This site poses a chemical problem: how to grip a surface with almost no large hydrophobic side chains. The target, a cadherin-like beta sandwich domain-containing protein from Actinomycetes, offers strands and loops rich in threonine, alanine and glycine, so a binder has mostly hydroxyls, methyls and backbone to work with. Our binder is a nanobody, numbered sequentially rather than by an antibody scheme. All structures and binding effects here are computed, not measured.

Target sequence: MAKPLSIIPRIRGSIVPKNFKTISVTVSAGASTGTATVTAGSLVLGIYPAGNQDQFVDNVAISSTTLTVTLAANATAANQYKVTILEP

Starting nanobody: QVQLQESGGGSVQAGGSLRLSCVASGSISGIDIMDWYRQAPGKQRELVAGIYQHGHKHYGDFVKGRFTISRDNAKNTVYLQMDSLKPEDTAVYYCAAIPAREDGGPAAYWGHGTQVTVSS

Here is the predicted structure of the unmutated complex.
């Protein structure tokens, strides 16, 4: 009689859920940037228009607690966006 | 549902200073930005300055450090301090409140405007 060896897979590390969040960012008419406050260490996952988009988005960046949406030129009417972020 | 009242306009010599005030009332909890715009006769309205609900400020390119926006939350008032005024700053100055847009509301609320005249 032979007993099969059991293979126990090893799972290393732990999974800590991160917090997905969608924030609103408004760029005023005549401005080329708009900001929102975020938790430091957040990552930008995506951006989509939520109201008027009359200029291309040039950049979305986080510095410390400030998320900045930068347009390629000044907005001609207020542009509104939803930005999806992953908080630490 | 948001009412805005500007004050502080008037006439001043070039190089002088004025402080504009905008008092907001009504359903103001949904306002994302308070902006100042100006319009001179025959010109398009242009952004002067704005302050976000979260405190970040922005300025039109022509301001070049001459104007400062600030807010007194206890009074629901936004101020525009205008220093080193030039004749080209002559315009009607408007306060605007920009809601965090959801369906069903105006894109902005506007005040009546206050005249600023800068003589050389």
């Amino acid at each position: 009689m032979a007993k099969p060896l059991s293979i126990i897979p090893r799972i290393r590390g732990s999974i800590v859920p991160k917090n997905f969040k969608t924030i609103s960012v408004t760029v005023s008419a005549g401005a080329s940037t708009g900001t929102a406050t975020v938790t430091a260490g957040s990552l930008v996952l995506g951006i989509y228009p939520a109201g008027n988009q009359d200029q291309f988005v040039d950049n979305v960046a986080i510095s410390s607690t400030t998320l900045t949406v930068t347009l390629a030129a000044n907005a001609t009417a207020a542009n509104q966006y939803k930005v999806t972020i992953l908080e630490p | 549902q948001v009412q805005l009242q500007e004050s502080g306009g008037g006439s001043v010599q070039a190089g002088g200073s004025l402080r504009l005030s905008c008092v907001a009332s009504g359903s103001i909890s949904g306002i994302d930005i308070m902006d100042w715009y100006r319009q001179a006769p025959g010109k398009q309205r242009e952004l002067v300055a704005g302050i976000y609900q979260h405190g970040h400020k922005h300025y039109g390119d022509f301001v070049k450090g001459r104007f400062t926006i600030s807010r007194d939350n206890a009074k629901n008032t936004v101020y525009l301090q205008m220093d080193s005024l030039k004749p080209e700053d002559t315009a009607v100055y408007y306060c605007a409140a920009i809601p965090a847009r959801e369906d069903g509301g105006p894109a902005a609320y506007w005040g009546h405007g206050t005249q600023v005249t800068v003589s050389s």

## Trial 1: Asp35, Tyr52, Arg101

For the Asp35Tyr + Tyr52Thr + Arg101Thr variant, the interface is predicted to bind far worse than the start. In the starting nanobody, Asp35 hydrogen-bonds to target Ser28, while Tyr52 bonds to the backbone of target Thr26 and lies against Gly34. The variant has no reliable pose, so its contacts are unknown, but threonine is probably too short to replace that tyrosine.

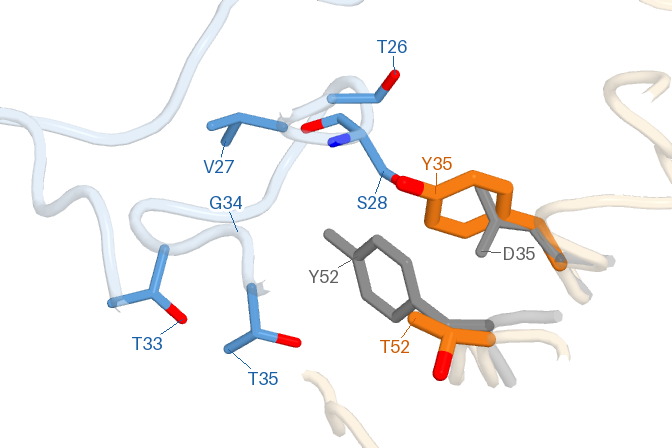
Tyr52Thr and Asp35Tyr overlaid on the earlier pose near target Thr26, Ser28 and Gly34, with old side chains gray, new ones orange and target residues blue. Throughout, dashed lines are the polar contacts of just the one model drawn; only those that persist from model to model count as bonds in the text.

## Trial 2: Asp32, Arg101

Asp32Asn + Arg101Tyr is a large predicted loss for binding. Asp32, in CDR1, hydrogen-bonds to target Thr26, whereas Arg101, in CDR3, only grazes target Gln80. Asparagine can still form hydrogen bonds, so these contacts do not explain why the variant cannot be placed with confidence.

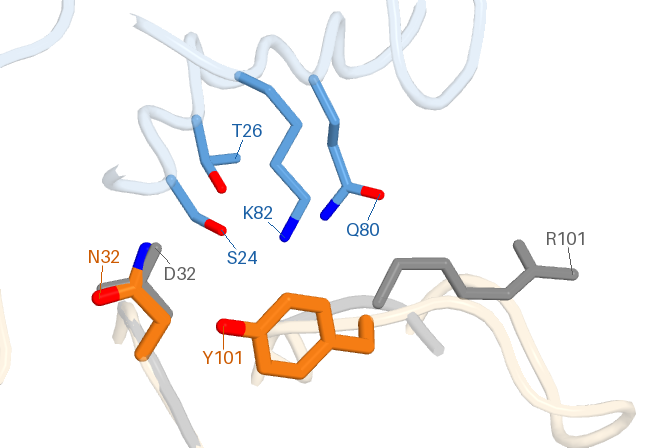
Arg101Tyr and Asp32Asn overlaid on the earlier pose near target Thr26 and Gln80.

## Trial 3: Asp32, Tyr52

With Asp32Gly + Tyr52Pro, the binder is expected to hold the target far less firmly. No dependable pose emerges. Both mutations remove side chains that hydrogen-bond to target Thr26, and proline may also distort CDR2.

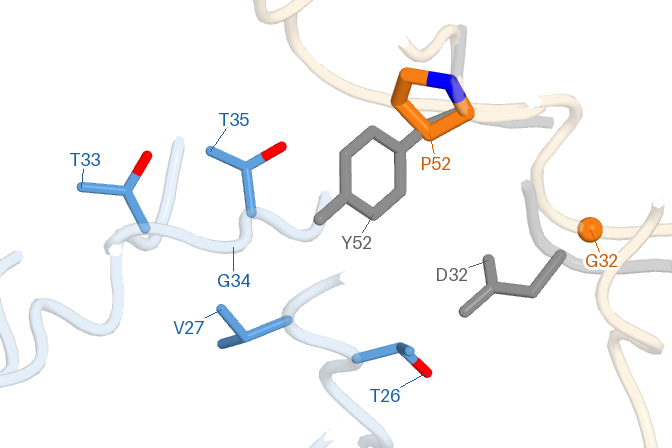
Tyr52Pro and Asp32Gly overlaid on the earlier pose near target Thr26 and Gly34.

## Trial 4: Asp35, Tyr52, His56, Ile98

According to the prediction, Asp35Ile + Tyr52Thr + His56Trp + Ile98Val makes the binder much worse at holding the target. His56 normally rests on target Thr35 and hydrogen-bonds to it; Ile98 only brushes target Thr26. The new pose is uncertain, but isoleucine cannot keep Asp35's hydrogen bond, and tryptophan may be too bulky.

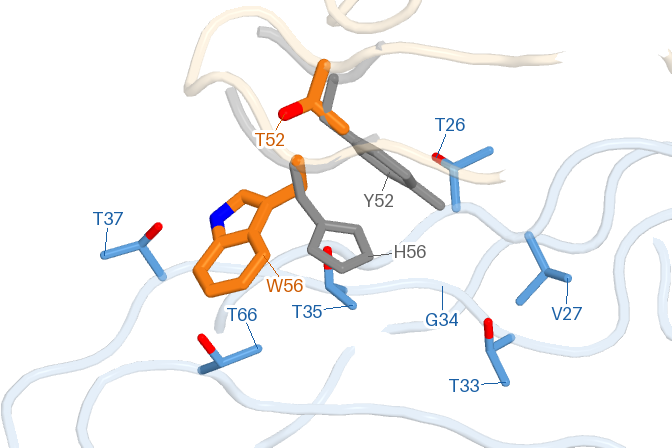
Tyr52Thr and His56Trp overlaid on the earlier pose near target Gly34 and Thr35.

## Trial 5: Tyr52, Ile98

Tyr52Asn + Ile98Thr sharply decreases predicted affinity and leaves no convincing pose. Since Ile98 has so little contact, I suspect the tyrosine. Asparagine is polar, but has no ring to lay over target Gly34, where the absent side chain leaves backbone exposed.

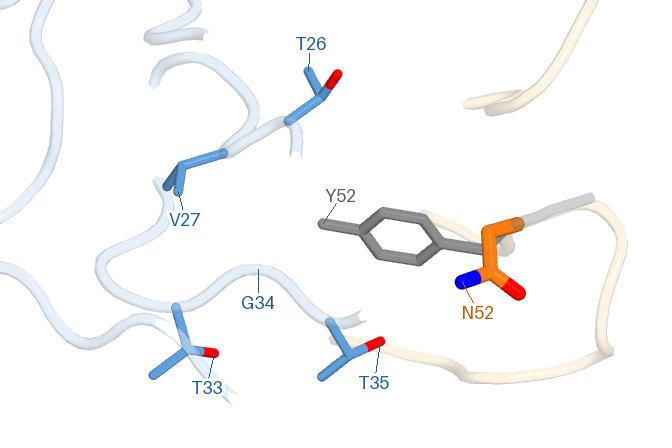
Tyr52Asn overlaid on the earlier pose near target Thr26 and Gly34.

## Trial 6: Asp35, Arg101

The Asp35Gly + Arg101Thr variant's predicted affinity sinks far below the running best, still the starting design. Its pose is unresolved. Glycine removes the carboxylate that pairs with target Ser28, plausibly a greater cost than losing Arg101's glancing contact.

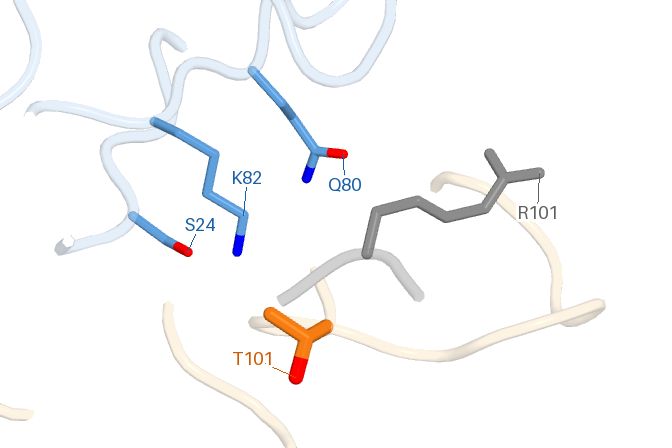
Arg101Thr overlaid on the earlier pose near target Gln80 and Lys82.

## Trial 7: Asp32, Arg101

For the Asp32Glu + Arg101Asp variant, the modelled interface binds better. Glu32 keeps the hydrogen bond to target Thr26, adds one to its backbone and packs against it, presumably through its longer reach. Asp101 makes no lasting contact, and the binder's His56 loses its bond to target Thr35. Both mutations carry forward.

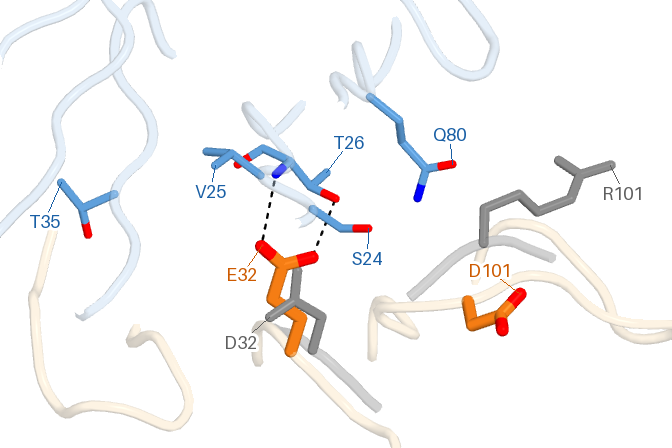
Asp32Glu and Arg101Asp with target Thr26, Thr35 and Gln80.

## Trial 8: Ile33, Glu102

Ile33Gly + Glu102Asn is a heavy loss for computed binding, with no trustworthy pose. Ile33 packs against target Thr26, while Glu102 scarcely meets target Gln80. Glycine removes that nonpolar contact and may loosen CDR1.

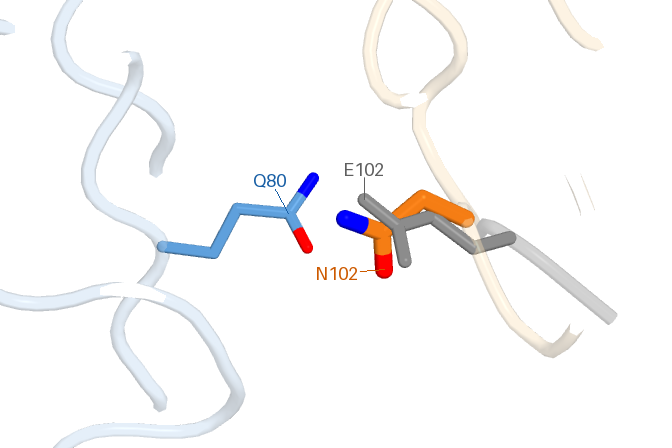
Glu102Asn overlaid on the earlier pose beside target Gln80.

## Trial 9: His54, His56, His58, Pro99

With His54Tyr + His56Gln + His58Asn + Pro99Gln, the predicted hold on the target is far weaker. His54 hydrogen-bonds to target Thr35 and covers it and Ala36, with His56 also against Thr35; the other two positions hardly touch the target. The variant cannot be placed reliably, perhaps because this CDR2 patch depends on the histidines' shape.

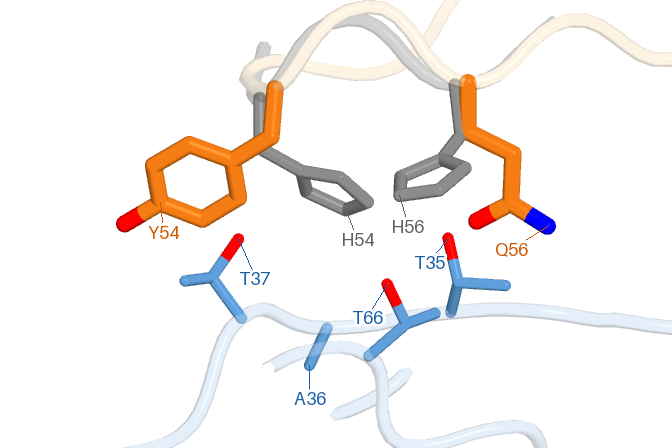
His54Tyr and His56Gln overlaid on the earlier pose near target Thr35 and Ala36.

## Trial 10: Asp35, Tyr52, Pro99

Asp35Glu + Tyr52Asn + Pro99Leu is predicted to make the binder much worse at holding the target. Glutamate keeps the charge but may overshoot target Ser28. The ring over target Gly34 is also gone, and without a credible pose I cannot separate the effects.

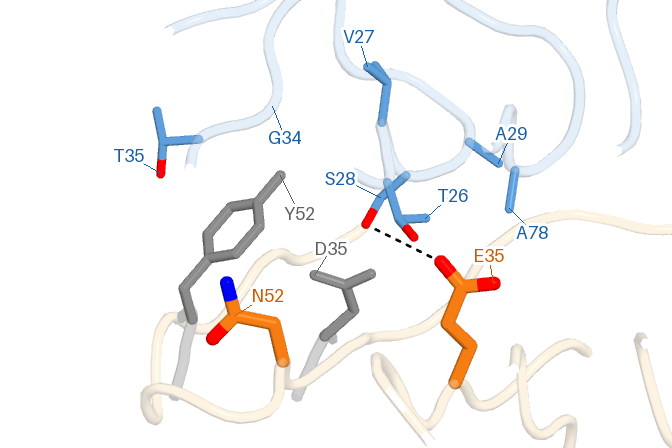
Tyr52Asn and Asp35Glu near target Thr26, Ser28 and Gly34.

## Trial 11: Ile28, Asp101, Gly105, Ala108

Ile28Thr + Asp101Arg + Gly105Asp + Ala108Val increases predicted affinity over the running best. None of these positions had a stable contact before. Now Arg101's backbone hydrogen-bonds to target Gln80, Asp105 bonds to the backbone of target Asn52, and Val108 grazes target Ala78; the binder's Thr28 stays clear.

Nearby, Gly104 forms a backbone-to-backbone bond with target Ala50, and Ile98 and Pro106 settle onto target Ser28 and Ala78, respectively. Glu32 gives up its packing and backbone bond at target Thr26. Better seating of CDR3 seems the likely gain, and all four mutations carry forward.

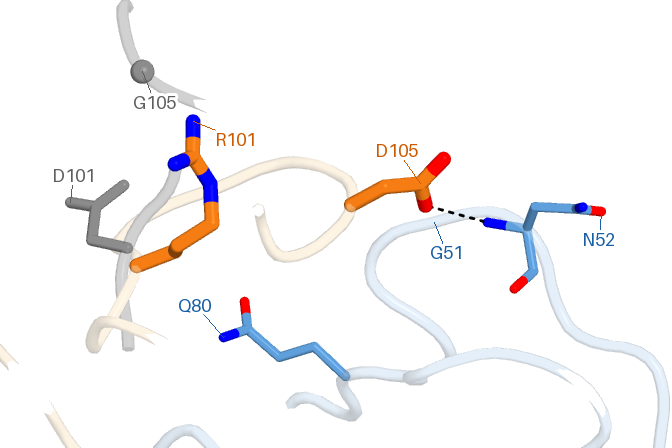
Asp101Arg and Gly105Asp with target Gly51, Asn52 and Gln80.

## Trial 12: Asp35, Pro106, Val108

The Asp35Pro + Pro106Arg + Val108Ile variant's computed affinity falls far below the running best, and its pose is uncertain. Proline cannot supply the bond to target Ser28. Arginine also puts a long, charged chain where Pro106's compact ring sat against target Ala78 and Asn79.

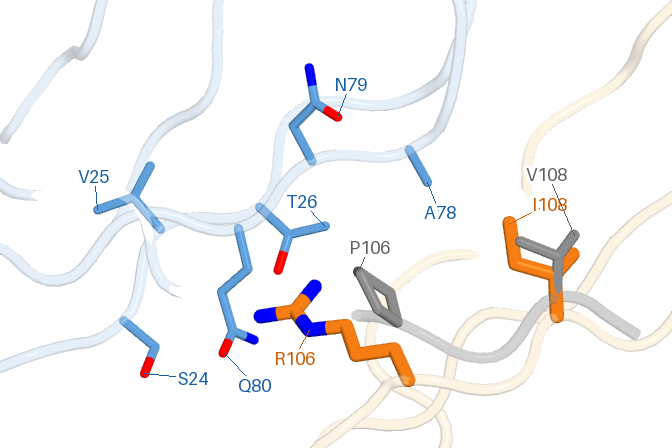
Pro106Arg and Val108Ile overlaid on the earlier pose near target Ala78 and Asn79.

## Trial 13: Tyr52, Asp105, Pro106

For the Tyr52Ile + Asp105Asn + Pro106Ser variant, predicted binding is far worse, with no secure pose. Isoleucine cannot make Tyr52's hydrogen bond, and serine lacks proline's rigidity and nonpolar face. Asn105 could in principle still bond to target Asn52, making it the weaker suspect.

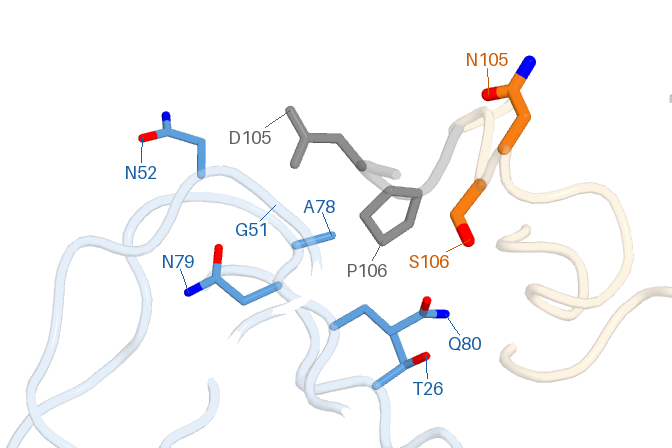
Pro106Ser and Asp105Asn overlaid on the earlier pose near target Asn52, Ala78 and Asn79.

## Trial 14: His56, Asp103, Gly104, Val108

His56Ala + Asp103Leu + Gly104Ile + Val108Leu is a large loss for predicted binding. Ala56 only skims target Thr35, Leu103 remains peripheral and Leu108 loses touch. Ile104 lacks glycine's backbone bond to target Ala50, and the contacts of Asp105 and Pro106 with target Asn52, Ala78 and Asn79 disappear. A branched residue at 104 may unseat the loop, and a new bond from His58 to target Ser28 does not compensate.

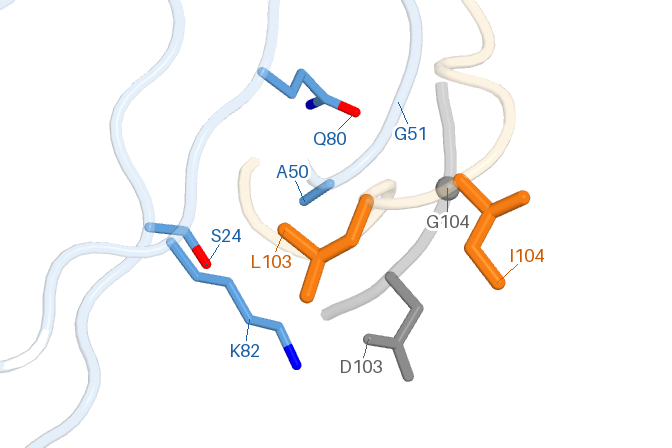
Asp103Leu and Gly104Ile with target Ala50, Gly51 and Gln80.

## Trial 15: Glu32, Ala100

With Glu32Asp + Ala100Pro, the binder is predicted to hold the target about as firmly. The hydrogen bond from position 32 to target Thr26 fades to a light touch, Ile98 leaves target Ser28, and position 100 remains out of contact. These contacts may therefore be dispensable here. The running best is unchanged.

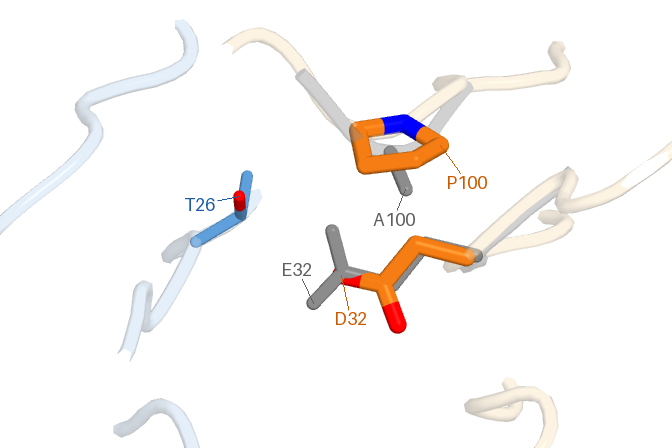
Glu32Asp and Ala100Pro with target Thr26.

## Trial 16: Ile33, Gly104, Asp105, Pro106

According to the prediction, Ile33Gly + Gly104Ser + Asp105Glu + Pro106Trp leaves the binder far worse at holding the target. No reliable pose is found. The mutations strip Ile33's packing on target Thr26 and enlarge three consecutive residues seated against target Ala50, Asn52 and Ala78, probably crowding the loop.

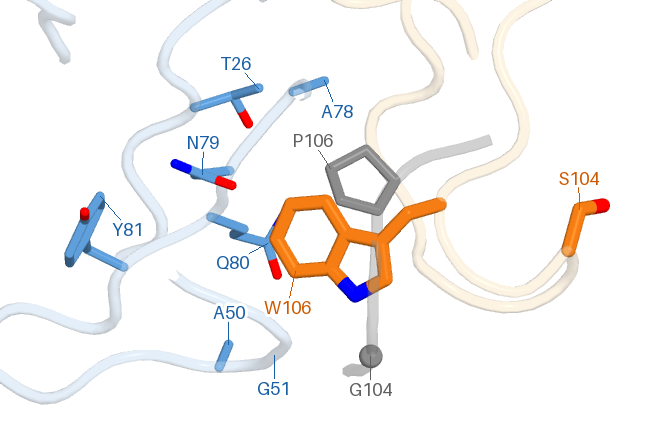
Pro106Trp and Gly104Ser overlaid on the earlier pose near target Ala50, Ala78 and Asn79.

## Trial 17: Glu32, Pro99, Asp103

Glu32Asp + Pro99Val + Asp103Phe raises predicted affinity above the running best. Asp32 retains the bond to target Thr26, Val99 has no steady contact, and Phe103 grazes target Ala50 instead of Gln80 and Lys82. Elsewhere, His56 regains its bond to target Thr35 and Ile98 packs against target Ala78. The benefit looks indirect, and all three mutations are kept.

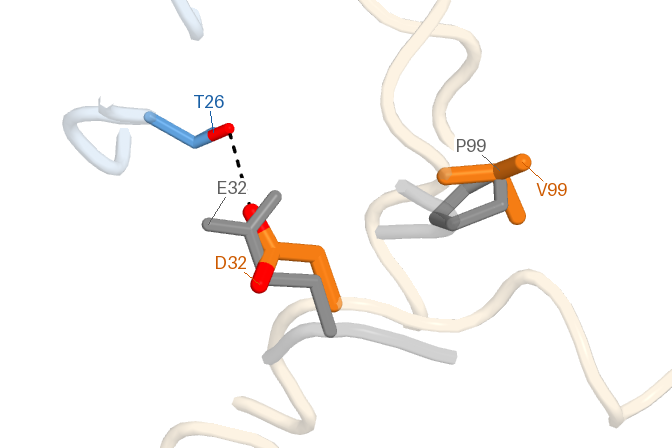
Glu32Asp and Pro99Val with target Thr26.

## What this target wants

The best design comes from trial 17. It differs from the start by Ile28Thr + Pro99Val + Asp103Phe + Gly105Asp + Ala108Val, and is predicted to bind far better, with a confidently modelled interface.

Final nanobody: QVQLQESGGGSVQAGGSLRLSCVASGSTSGIDIMDWYRQAPGKQRELVAGIYQHGHKHYGDFVKGRFTISRDNAKNTVYLQMDSLKPEDTAVYYCAAIVAREFGDPAVYWGHGTQVTVSS

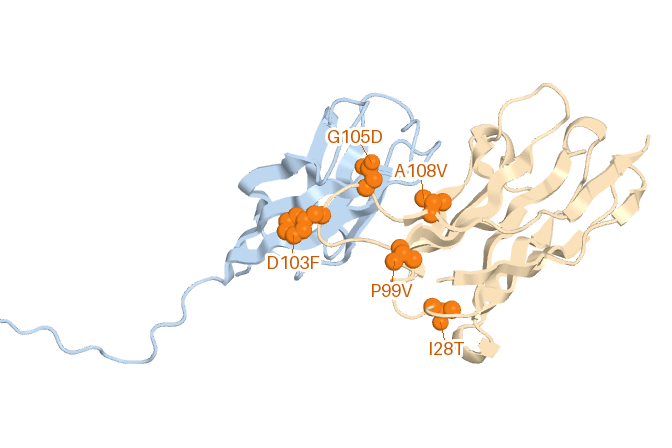
The final complex, with the target pale blue, the binder pale orange and side chains that differ from the start as orange spheres.

Since every trial changes several residues, individual preferences are inferences. The predictions favor keeping the binder's core: Asp or Glu at 32 and hydrophobic Ile33 at target Thr26, a short carboxylate at 35 for target Ser28, Tyr52 over target Gly34, and His54 and His56 at target Thr35. Framework Tyr37 and Leu47, never varied, cover the target's Ala29 to Ala31 loop.

In CDR3, they favor backbone hydrogen bonds, from Arg101, Glu102 and Gly104 to target Gln80, Lys82 and Ala50 respectively, with nonpolar Ile98 and Pro106 against target Ala78. Asp105 is retained, though its bond to target Asn52 is not among the final contacts. The predictions argue against replacing Asp35 or Tyr52, cutting Ile33 to glycine, or adding bulk at 104 and 106, and leave most freedom at CDR3's peripheral side chains.